# Mutating a minibinder against a DUF2185 protein

The target was a DUF2185 domain-containing protein from the PVC group: MAIAPLKPDLPNPWPFDQPPNCAVFTTVHVMRQGKAITHIFHDEDDHGWQFHYPGAKTTSDLMIVALKEIYFHDPTVIEVADLLPGWKAVRSNVGAPWKREKNEPDSPQSTLSQS

The starting design was a 73-residue minibinder: QSFYEILERRLKRAIRRLGLKESEEKVKEIIEAIREVLKERKIDPESEEFQGKIPDGMSFKLKDEEVVLLINR

Structure prediction before any mutation:
């Protein structure tokens, strides 16, 4: 049925190394409260992605969404879709430049670089 | 590695990256809650179709000892 309406368009080609329906972690601050995605992580071992705003107070602030939902919410994440596995990207807000650096071995201090 | 083992590792990473502290027991309770939701929906994340992917229109919110499904019906 070629005439049925299509779902909203995704970039073609899709720029991430994981499919649009890949499960990723984020926070309610990002998805429900209008906070910018300021910290993006791309993991070396499983190629997972995480999209965060610092401000979580409990695990109840976490969400798991499809990667395409991150893009629909904040299309500027494609600016770092080429982030290498094992790296993170940090910015102060939407519109600010991303700073890329290697992930640290699982250390809580490195994920909250905001003053 | 199973879907739930990968999810648990990624959850622990999220916890550390956000500066949270959480017990191993609470982490396993969260993973079990996700497993129960997937079971109730007849979703097998180990199948070829899912392999660590989220079914179309499905999202989860972790809320206390509960996982809330945030998707279109």
């Amino acid at each position: 049925m070629a005439i049925a309406p299509l779902k909203p368009d995704l970039p073609n080609p899709w720029p991430f190394d994981q499919p649009p329906n890949c499960a990723v972690f984020t926070t309610v601050h990002v998805m429900r409260q209008g906070k910018a995605i300021t910290h993006i992580f791309h993991d070396e071992d499983d190629h997972g992605w995480q999209f965060h705003y610092p401000g979580a107070k409990t695990t109840s602030d976490l969400m798991i969404v499809a990667l395409k939902e991150i893009y629909f919410h904040d299309p500027t994440v494609i600016e770092v879709a080429d982030l290498l596995p094992g790296w993170k990207a940090v910015r102060s807000n939407v519109g600010a430049p991303w700073k890329r650096e290697k992930n640290e071995p699982d250390s809580p201090q490195s994920t909250l670089s905001q003053s | 590695q199973s879907f739930y083992e990968i999810l648990e590792r990624r959850l622990k990473r999220a916890i550390r990256r956000l500066g949270l502290k959480e017990s191993e027991e609470k982490v396993k309770e969260i993973i079990e809650a996700i497993r129960e939701v997937l079971k109730e929906r007849k979703i097998d994340p180990e199948s070829e179709e899912f392999q660590g992917k989220i079914p179309d229109g499905m999202s989860f919110k972790l809320k206390d000892e509960e996982v809330v499904l945030l998707i279109n019906r």

The binder's first helix lay across target F25, pointing arginines toward an acidic patch of target D43, D45, D46 and D106. Alongside it, a binder strand paired with the backbone of target L62 and I64. All structures and binding changes here came from computation, and none was confirmed by measurement. Each mutant was made from the current lead, initially the starting design.

## R10Q/I54L

According to the prediction, R10Q/I54L made the binder no better or worse at holding the target. Glutamine at helix position 10 traded a salt bridge to target D46 for hydrogen bonds with target D43, D46 and Q50, plausibly an even exchange. Leucine at loop position 54 kept the backbone bond to target N21 but lost touch with target I64. The starting design remained the lead.

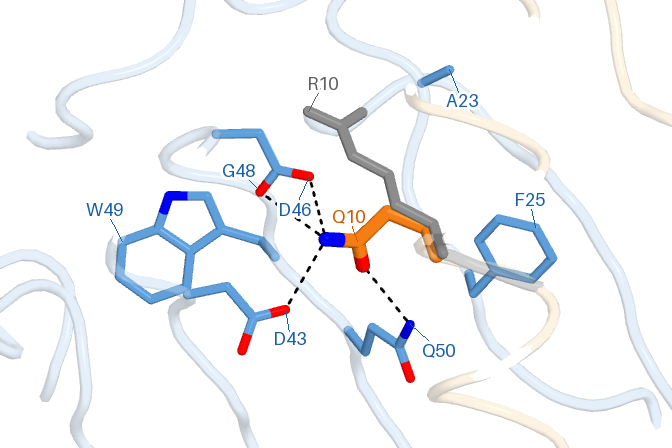
R10Q, with the old side chain in gray, the new one in orange, and target residues including F25, D43, D46 and Q50 in blue. In every panel, a dashed line is a polar contact in that particular model; the text follows the consensus of the predictions, so the two can differ.

## L18W/G52V

Once L18W/G52V was introduced, predicted binding became weaker. Binder L18 had nestled among target T27, H52, A56 and L62. Tryptophan added a hydrogen bond to target H52, but the binder shifted and its A14 came away from target F25 and L62. The large ring may have been hard to accommodate, though the new loop valine, which made no lasting contact, could also have contributed.

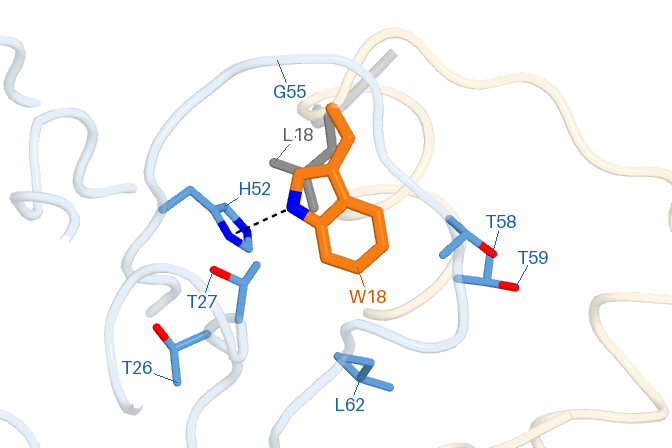
L18W beside target T27, H52, T59 and L62.

## I6R/R10Q/K53G/N72H

Versus the current lead, I6R/R10Q/K53G/N72H was predicted to be the stronger binder. In the helix, the new R6 settled against target D46, while binder Q10 replaced the salt bridge to that residue with a hydrogen bond. In the loops, G53 gave up lysine's contacts with target P19 and N21, and binder H72 reached target E69.

An arginine beside the acidic patch made chemical sense, but no single mutation could be credited. All four were carried forward in the new lead.

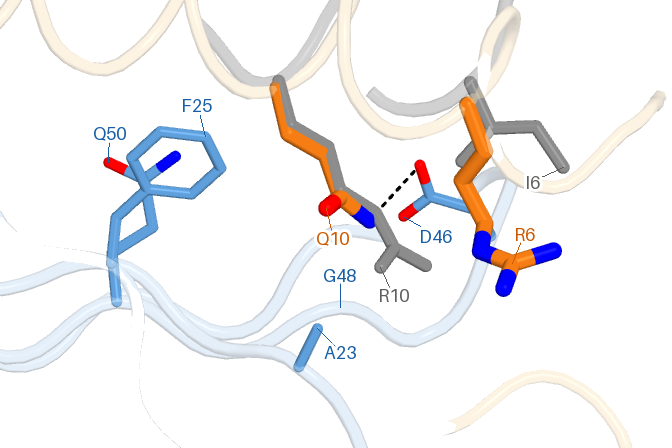
R10Q and I6R near target F25, D46 and Q50.

## L11I/L70K

The prediction had L11I/L70K holding the target less well. Helix position 11 still touched target F25, and strand position 70 stayed at the fringe of the interface. Binder A14, however, lost its contact with target F25. Isoleucine branches close to the backbone and may have disturbed the helix's fit, although its effect was not separated from the lysine's.

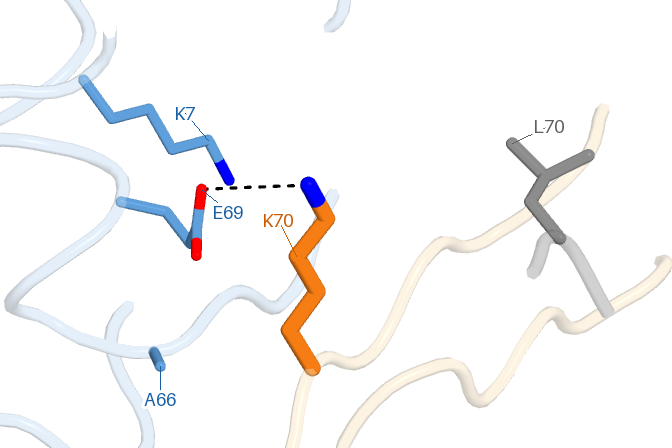
L70K near target K7, A66 and E69, with the old binder laid onto the new pose.

## A14N/F50Q

With A14N/F50Q in place, the design became a weaker binder in the model. The small binder A14 had fitted against target F25 and L62. Asparagine added hydrogen bonds to target Q50 and H52, but binder Q10 lost its backbone bond to target Q50, and binder L18 left target T27. Loop position 50 kept its backbone bond to target N21. One reading was that new hydrogen bonds could not pay for crowding a snug spot.

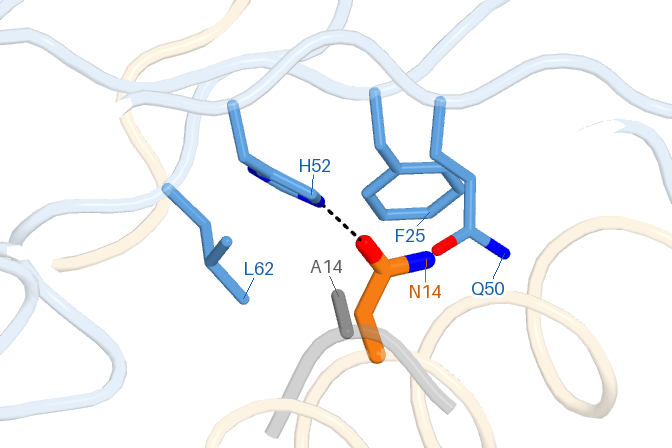
A14N among target F25, Q50, H52 and L62.

## Q10F/R13M/R17Q/R73V

Against the current lead, Q10F/R13M/R17Q/R73V was computed to be a far weaker binder. The phenylalanine lay against target V24, F25 and W49, but replacing binder R13 and R17 erased their salt bridges to the acidic patch, and the binder shifted. Terminal position 73 had hardly been involved. Lost charge pairing was a likely cause, and the added nonpolar contact evidently did not compensate.

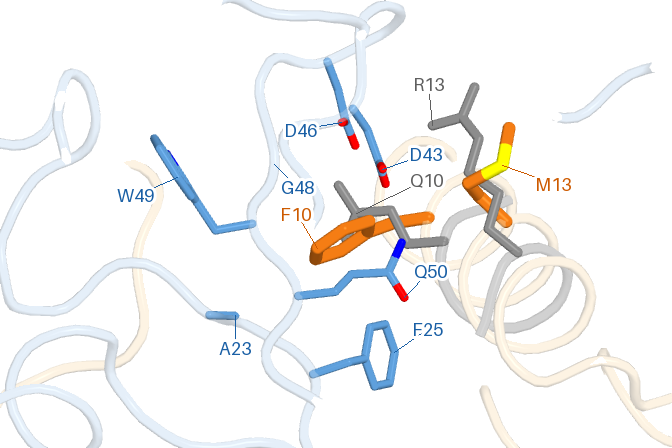
Q10F and R13M with target F25, D43, D46 and W49.

## L7N/G53W/L62Q/R73K

By the prediction, L7N/G53W/L62Q/R73K loosened the binder's hold. Binder L7 had covered target F25 and I64, which asparagine only grazed. In the strand, binder L62 had met target L62 through both backbone and side chain, and glutamine swapped this for a hydrogen bond to target T59. Binder W53 gained contact with target P19 and N21, while position 73 stayed clear. Making two hydrophobic interface residues polar probably outweighed any gain.

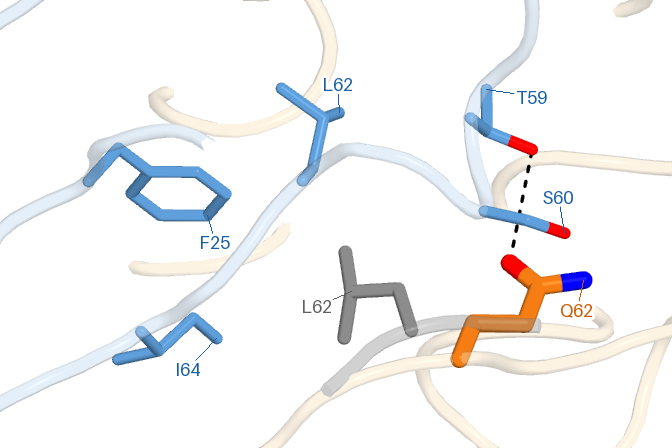
Binder L62Q facing target F25, T59, L62 and I64.

## R6P/R17K/L20P/L70M

After R6P/R17K/L20P/L70M, modelled binding was neither tighter nor weaker. Binder K17 still touched target F41 but lacked arginine's bonds to target D43 and Q50. The prolines gave up most contact with target D46 and the target stretch from A56 to T59. Meanwhile, binder L18 and E22 picked up part of that stretch, and binder M70 reached target R32. These gains may have offset the losses, and the lead stayed as it was.

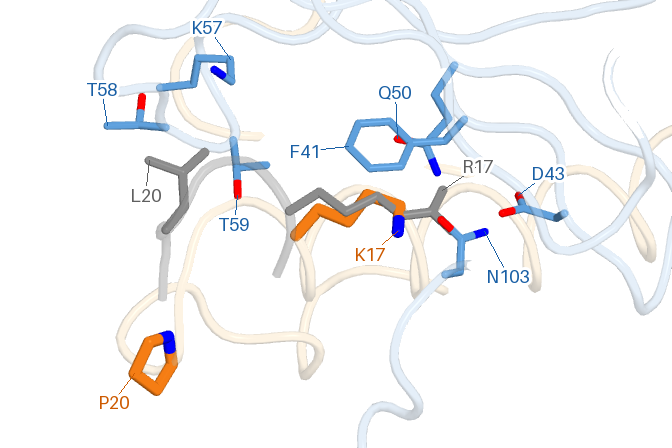
R17K and L20P with target F41, D43, K57 and T59.

## L7F/F60Y

Compared with the current lead, L7F/F60Y was expected to bind more weakly. Helix position 7 still rested on target F25 and I64, and strand position 60 kept both its packing and its backbone bond with target I64. Binder F3 lost target A23, but that had also happened in the previous mutant without a net cost. The contacts did not explain this result.

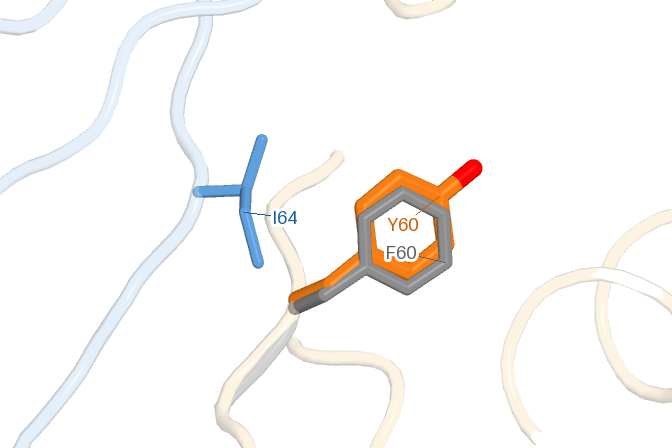
F60Y next to target I64.

## L11W/R17P/L62Q/H72I

The calculation indicated that L11W/R17P/L62Q/H72I made the binder worse at holding the target. Binder W11 spread across target F25, L62 and I64, and binder I72 added target V65. However, proline removed the salt bridge from position 17 to target D43 and may have strained the helix. As before, glutamine at binder position 62 lost the backbone pairing with target L62, making it a recurring suspect.

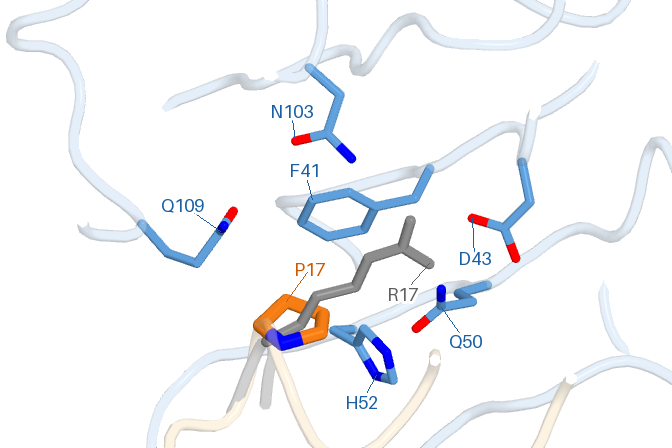
R17P near target F41, D43, Q50 and H52.

## D56V/L70A

Once D56V/L70A went in, predicted affinity fell. Valine could not replace the salt bridge from binder loop residue D56 to target K68, and alanine withdrew position 70 from the target's edge. Binder F60 and L62, though unchanged, also lost their backbone bonds to the target strand. Either mutated residue might have helped keep the binder's strand in position.

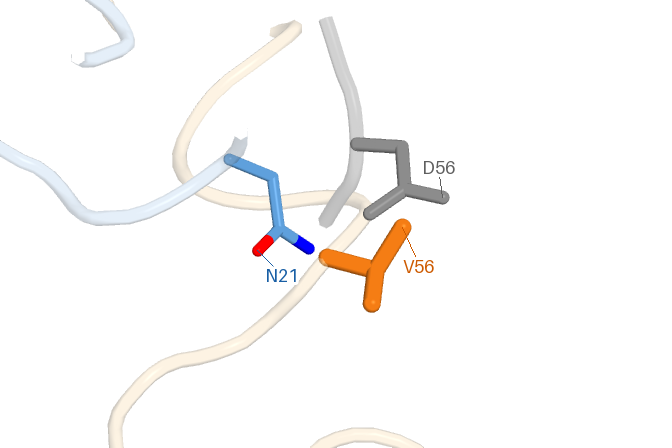
D56V and target N21, with the old binder laid onto the new pose.

## L18Y/M58I/S59F/F60L

Versus the current lead, L18Y/M58I/S59F/F60L was predicted to be an equally good binder. Tyrosine kept leucine's contacts and hydrogen-bonded to target H52 and the backbone of target Y53, so an aromatic ring could fit at position 18. In the strand, binder F59 reached target M31, M63, V65 and E69, and binder L60 preserved the pairing with target I64. Binder R13 lost its salt bridge to target D106, perhaps cancelling some gains. The mutations were not kept.

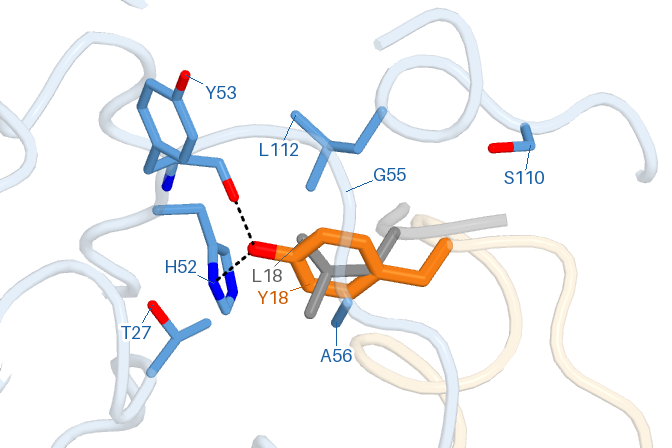
L18Y among target T27, H52, Y53 and A56.

## D56E/H72N

According to the model, D56E/H72N left the binder's hold about the same. Glutamate preserved the loop's salt bridge to target K68, suggesting that either acid could serve. Asparagine at position 72 let go of target E69, so that contact appeared dispensable here. The lead did not change.

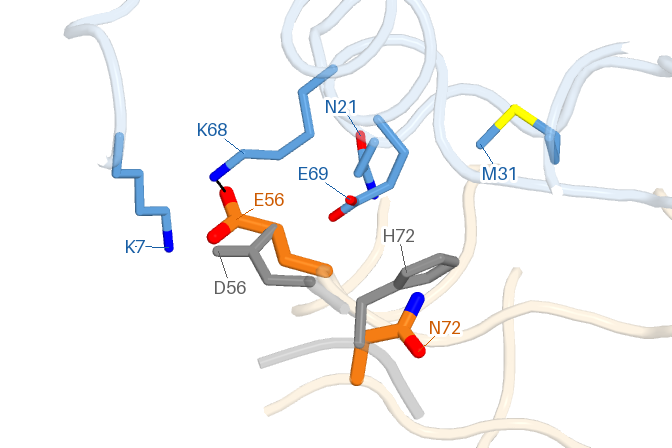
D56E and H72N with target N21, K68 and E69.

## F50Y/K61A

With F50Y/K61A introduced, the design became a tighter binder in the prediction. Loop position 50 kept its backbone bond to target N21. In the strand, alanine gave up lysine's contact with target V28, while elsewhere binder Q10 gained hydrogen bonds to target D43 and Q50, and binder E22 to target T59.

In the starting design, binder K61 had sat close to the positively charged target R32. Relief of that repulsion was a plausible explanation, though the tyrosine could also have helped. Both mutations were carried forward in the new lead.

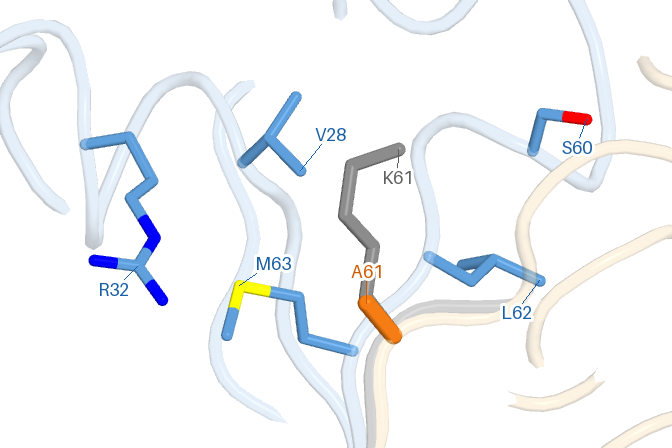
K61A beside target V28, R32, L62 and M63.

## L7E/L11I/R13E/R17N

Next to the current lead, L7E/L11I/R13E/R17N was predicted to bind far more weakly. Binder R13 had bridged to target D43, D45, D46 and D106, whereas glutamate put a negative charge beside target D43. Binder N17 made hydrogen bonds but no salt bridge, and binder E7 only brushed the hydrophobic target F25 and I64. Position 11 still touched target F25. Charge repulsion and lost packing probably acted together.

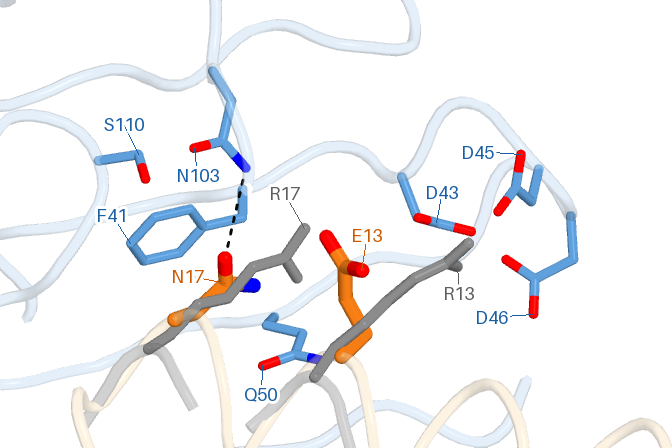
R13E and R17N facing target D43, D45, D46 and Q50.

## S59F/A61M

In the prediction, S59F/A61M neither strengthened nor weakened the binder's hold. Serine had touched target V65, and phenylalanine extended this to target M31, M63 and E69. Methionine also leaned on target M63. Extra contact along this strand thus brought no evident benefit, and the lead was retained. An uncharged methionine doing as well as alanine fitted the idea that lysine's charge had been unhelpful.

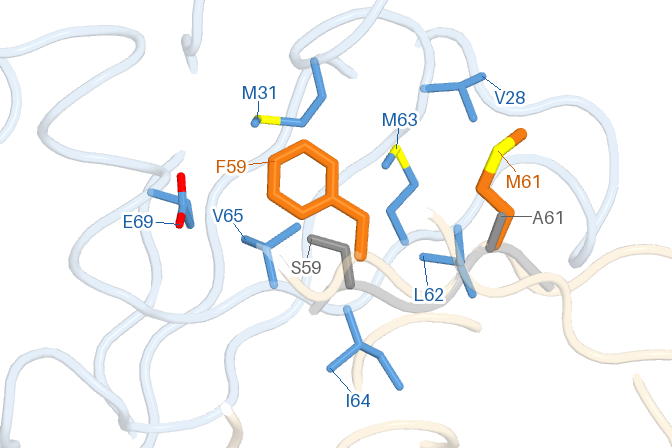
S59F and A61M against target M31, M63, V65 and E69.

## R6E/R16I/R17H/S59T

Once R6E/R16I/R17H/S59T was made, computed binding weakened. Binder E6 drew back from target D46, and binder I16 lost the salt bridge to target D106. Histidine at position 17 offered target D43 a hydrogen bond in place of a salt bridge, while threonine at 59 kept the contact with target V65. The likeliest cause was reduced positive charge facing the acidic patch.

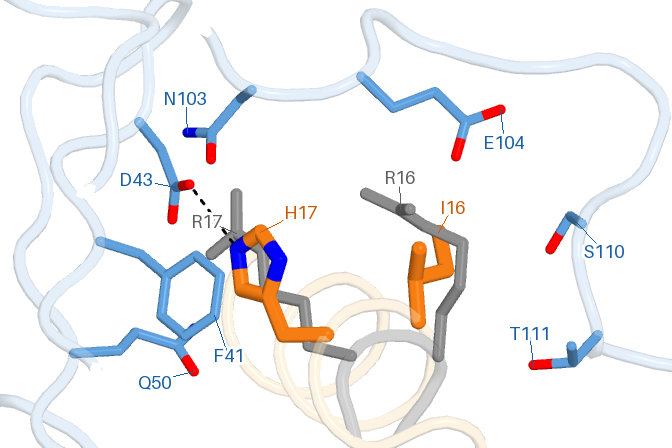
R17H and R16I near target F41, D43, Q50 and T111.

## F3I/L7F/R17K/F60D

Relative to the current lead, F3I/L7F/R17K/F60D was expected to be a much weaker binder. Aspartate at strand position 60 lost both the packing and the backbone bond with target I64, and the binder shifted. Binder I3 left target A23, and binder F7 touched that residue instead of target F25 and I64. Binder K17 retained the salt bridge to target D43, so damage to the hydrophobic contacts seemed the better explanation.

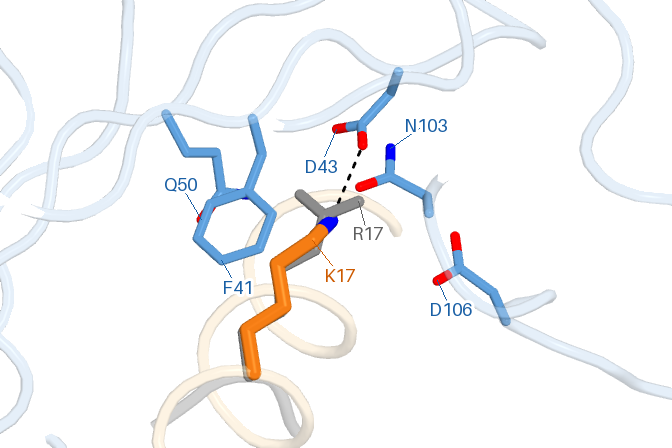
R17K with target F41, D43, Q50 and D106.

## The final design and what this target wanted

The best design carried I6R/R10Q/F50Y/K53G/K61A/N72H. It was predicted to bind better than the start, with a confidently modelled interface.

Its sequence was: QSFYERLERQLKRAIRRLGLKESEEKVKEIIEAIREVLKERKIDPESEEYQGGIPDGMSFALKDEEVVLLIHR

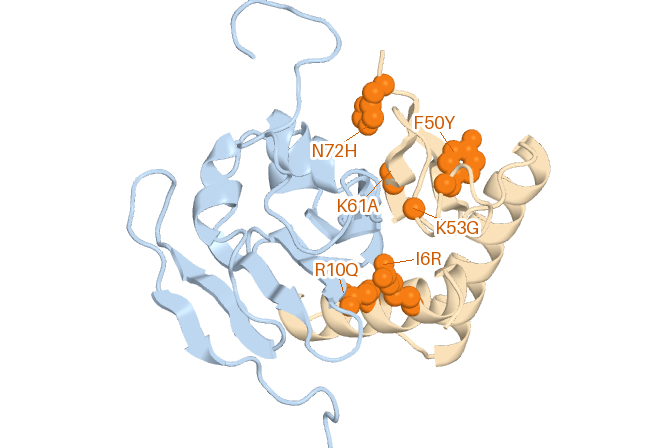
The final complex, with the target in pale blue, the binder in pale orange and side chains that differ from the start as orange spheres.

Because mutations always came in groups, the preferences at individual positions remained inferences. The predictions favored a positively charged helix face, with binder R6, R9, R13, R16 and R17 toward the target's aspartates. Both mutants that replaced R13 fared far worse, whereas lysine at 17 was tolerated in one combination and glutamine served at 10.

Over target F25, L62 and I64, the predictions favored closely fitting hydrophobic residues: leucine at binder positions 7, 11 and 62, a small alanine at 14, and phenylalanine or leucine at 60. They also favored leucine or tyrosine at binder position 18, intact backbone pairing through 60 and 62, an acid at 56 for target K68, and an uncharged residue at 61.

The changes to avoid, by these predictions, were stripping several arginines from the helix, pointing acids at the acidic patch, and putting polar or charged side chains at binder positions 7, 14, 60 or 62. Larger side chains often added contacts without improving predicted binding.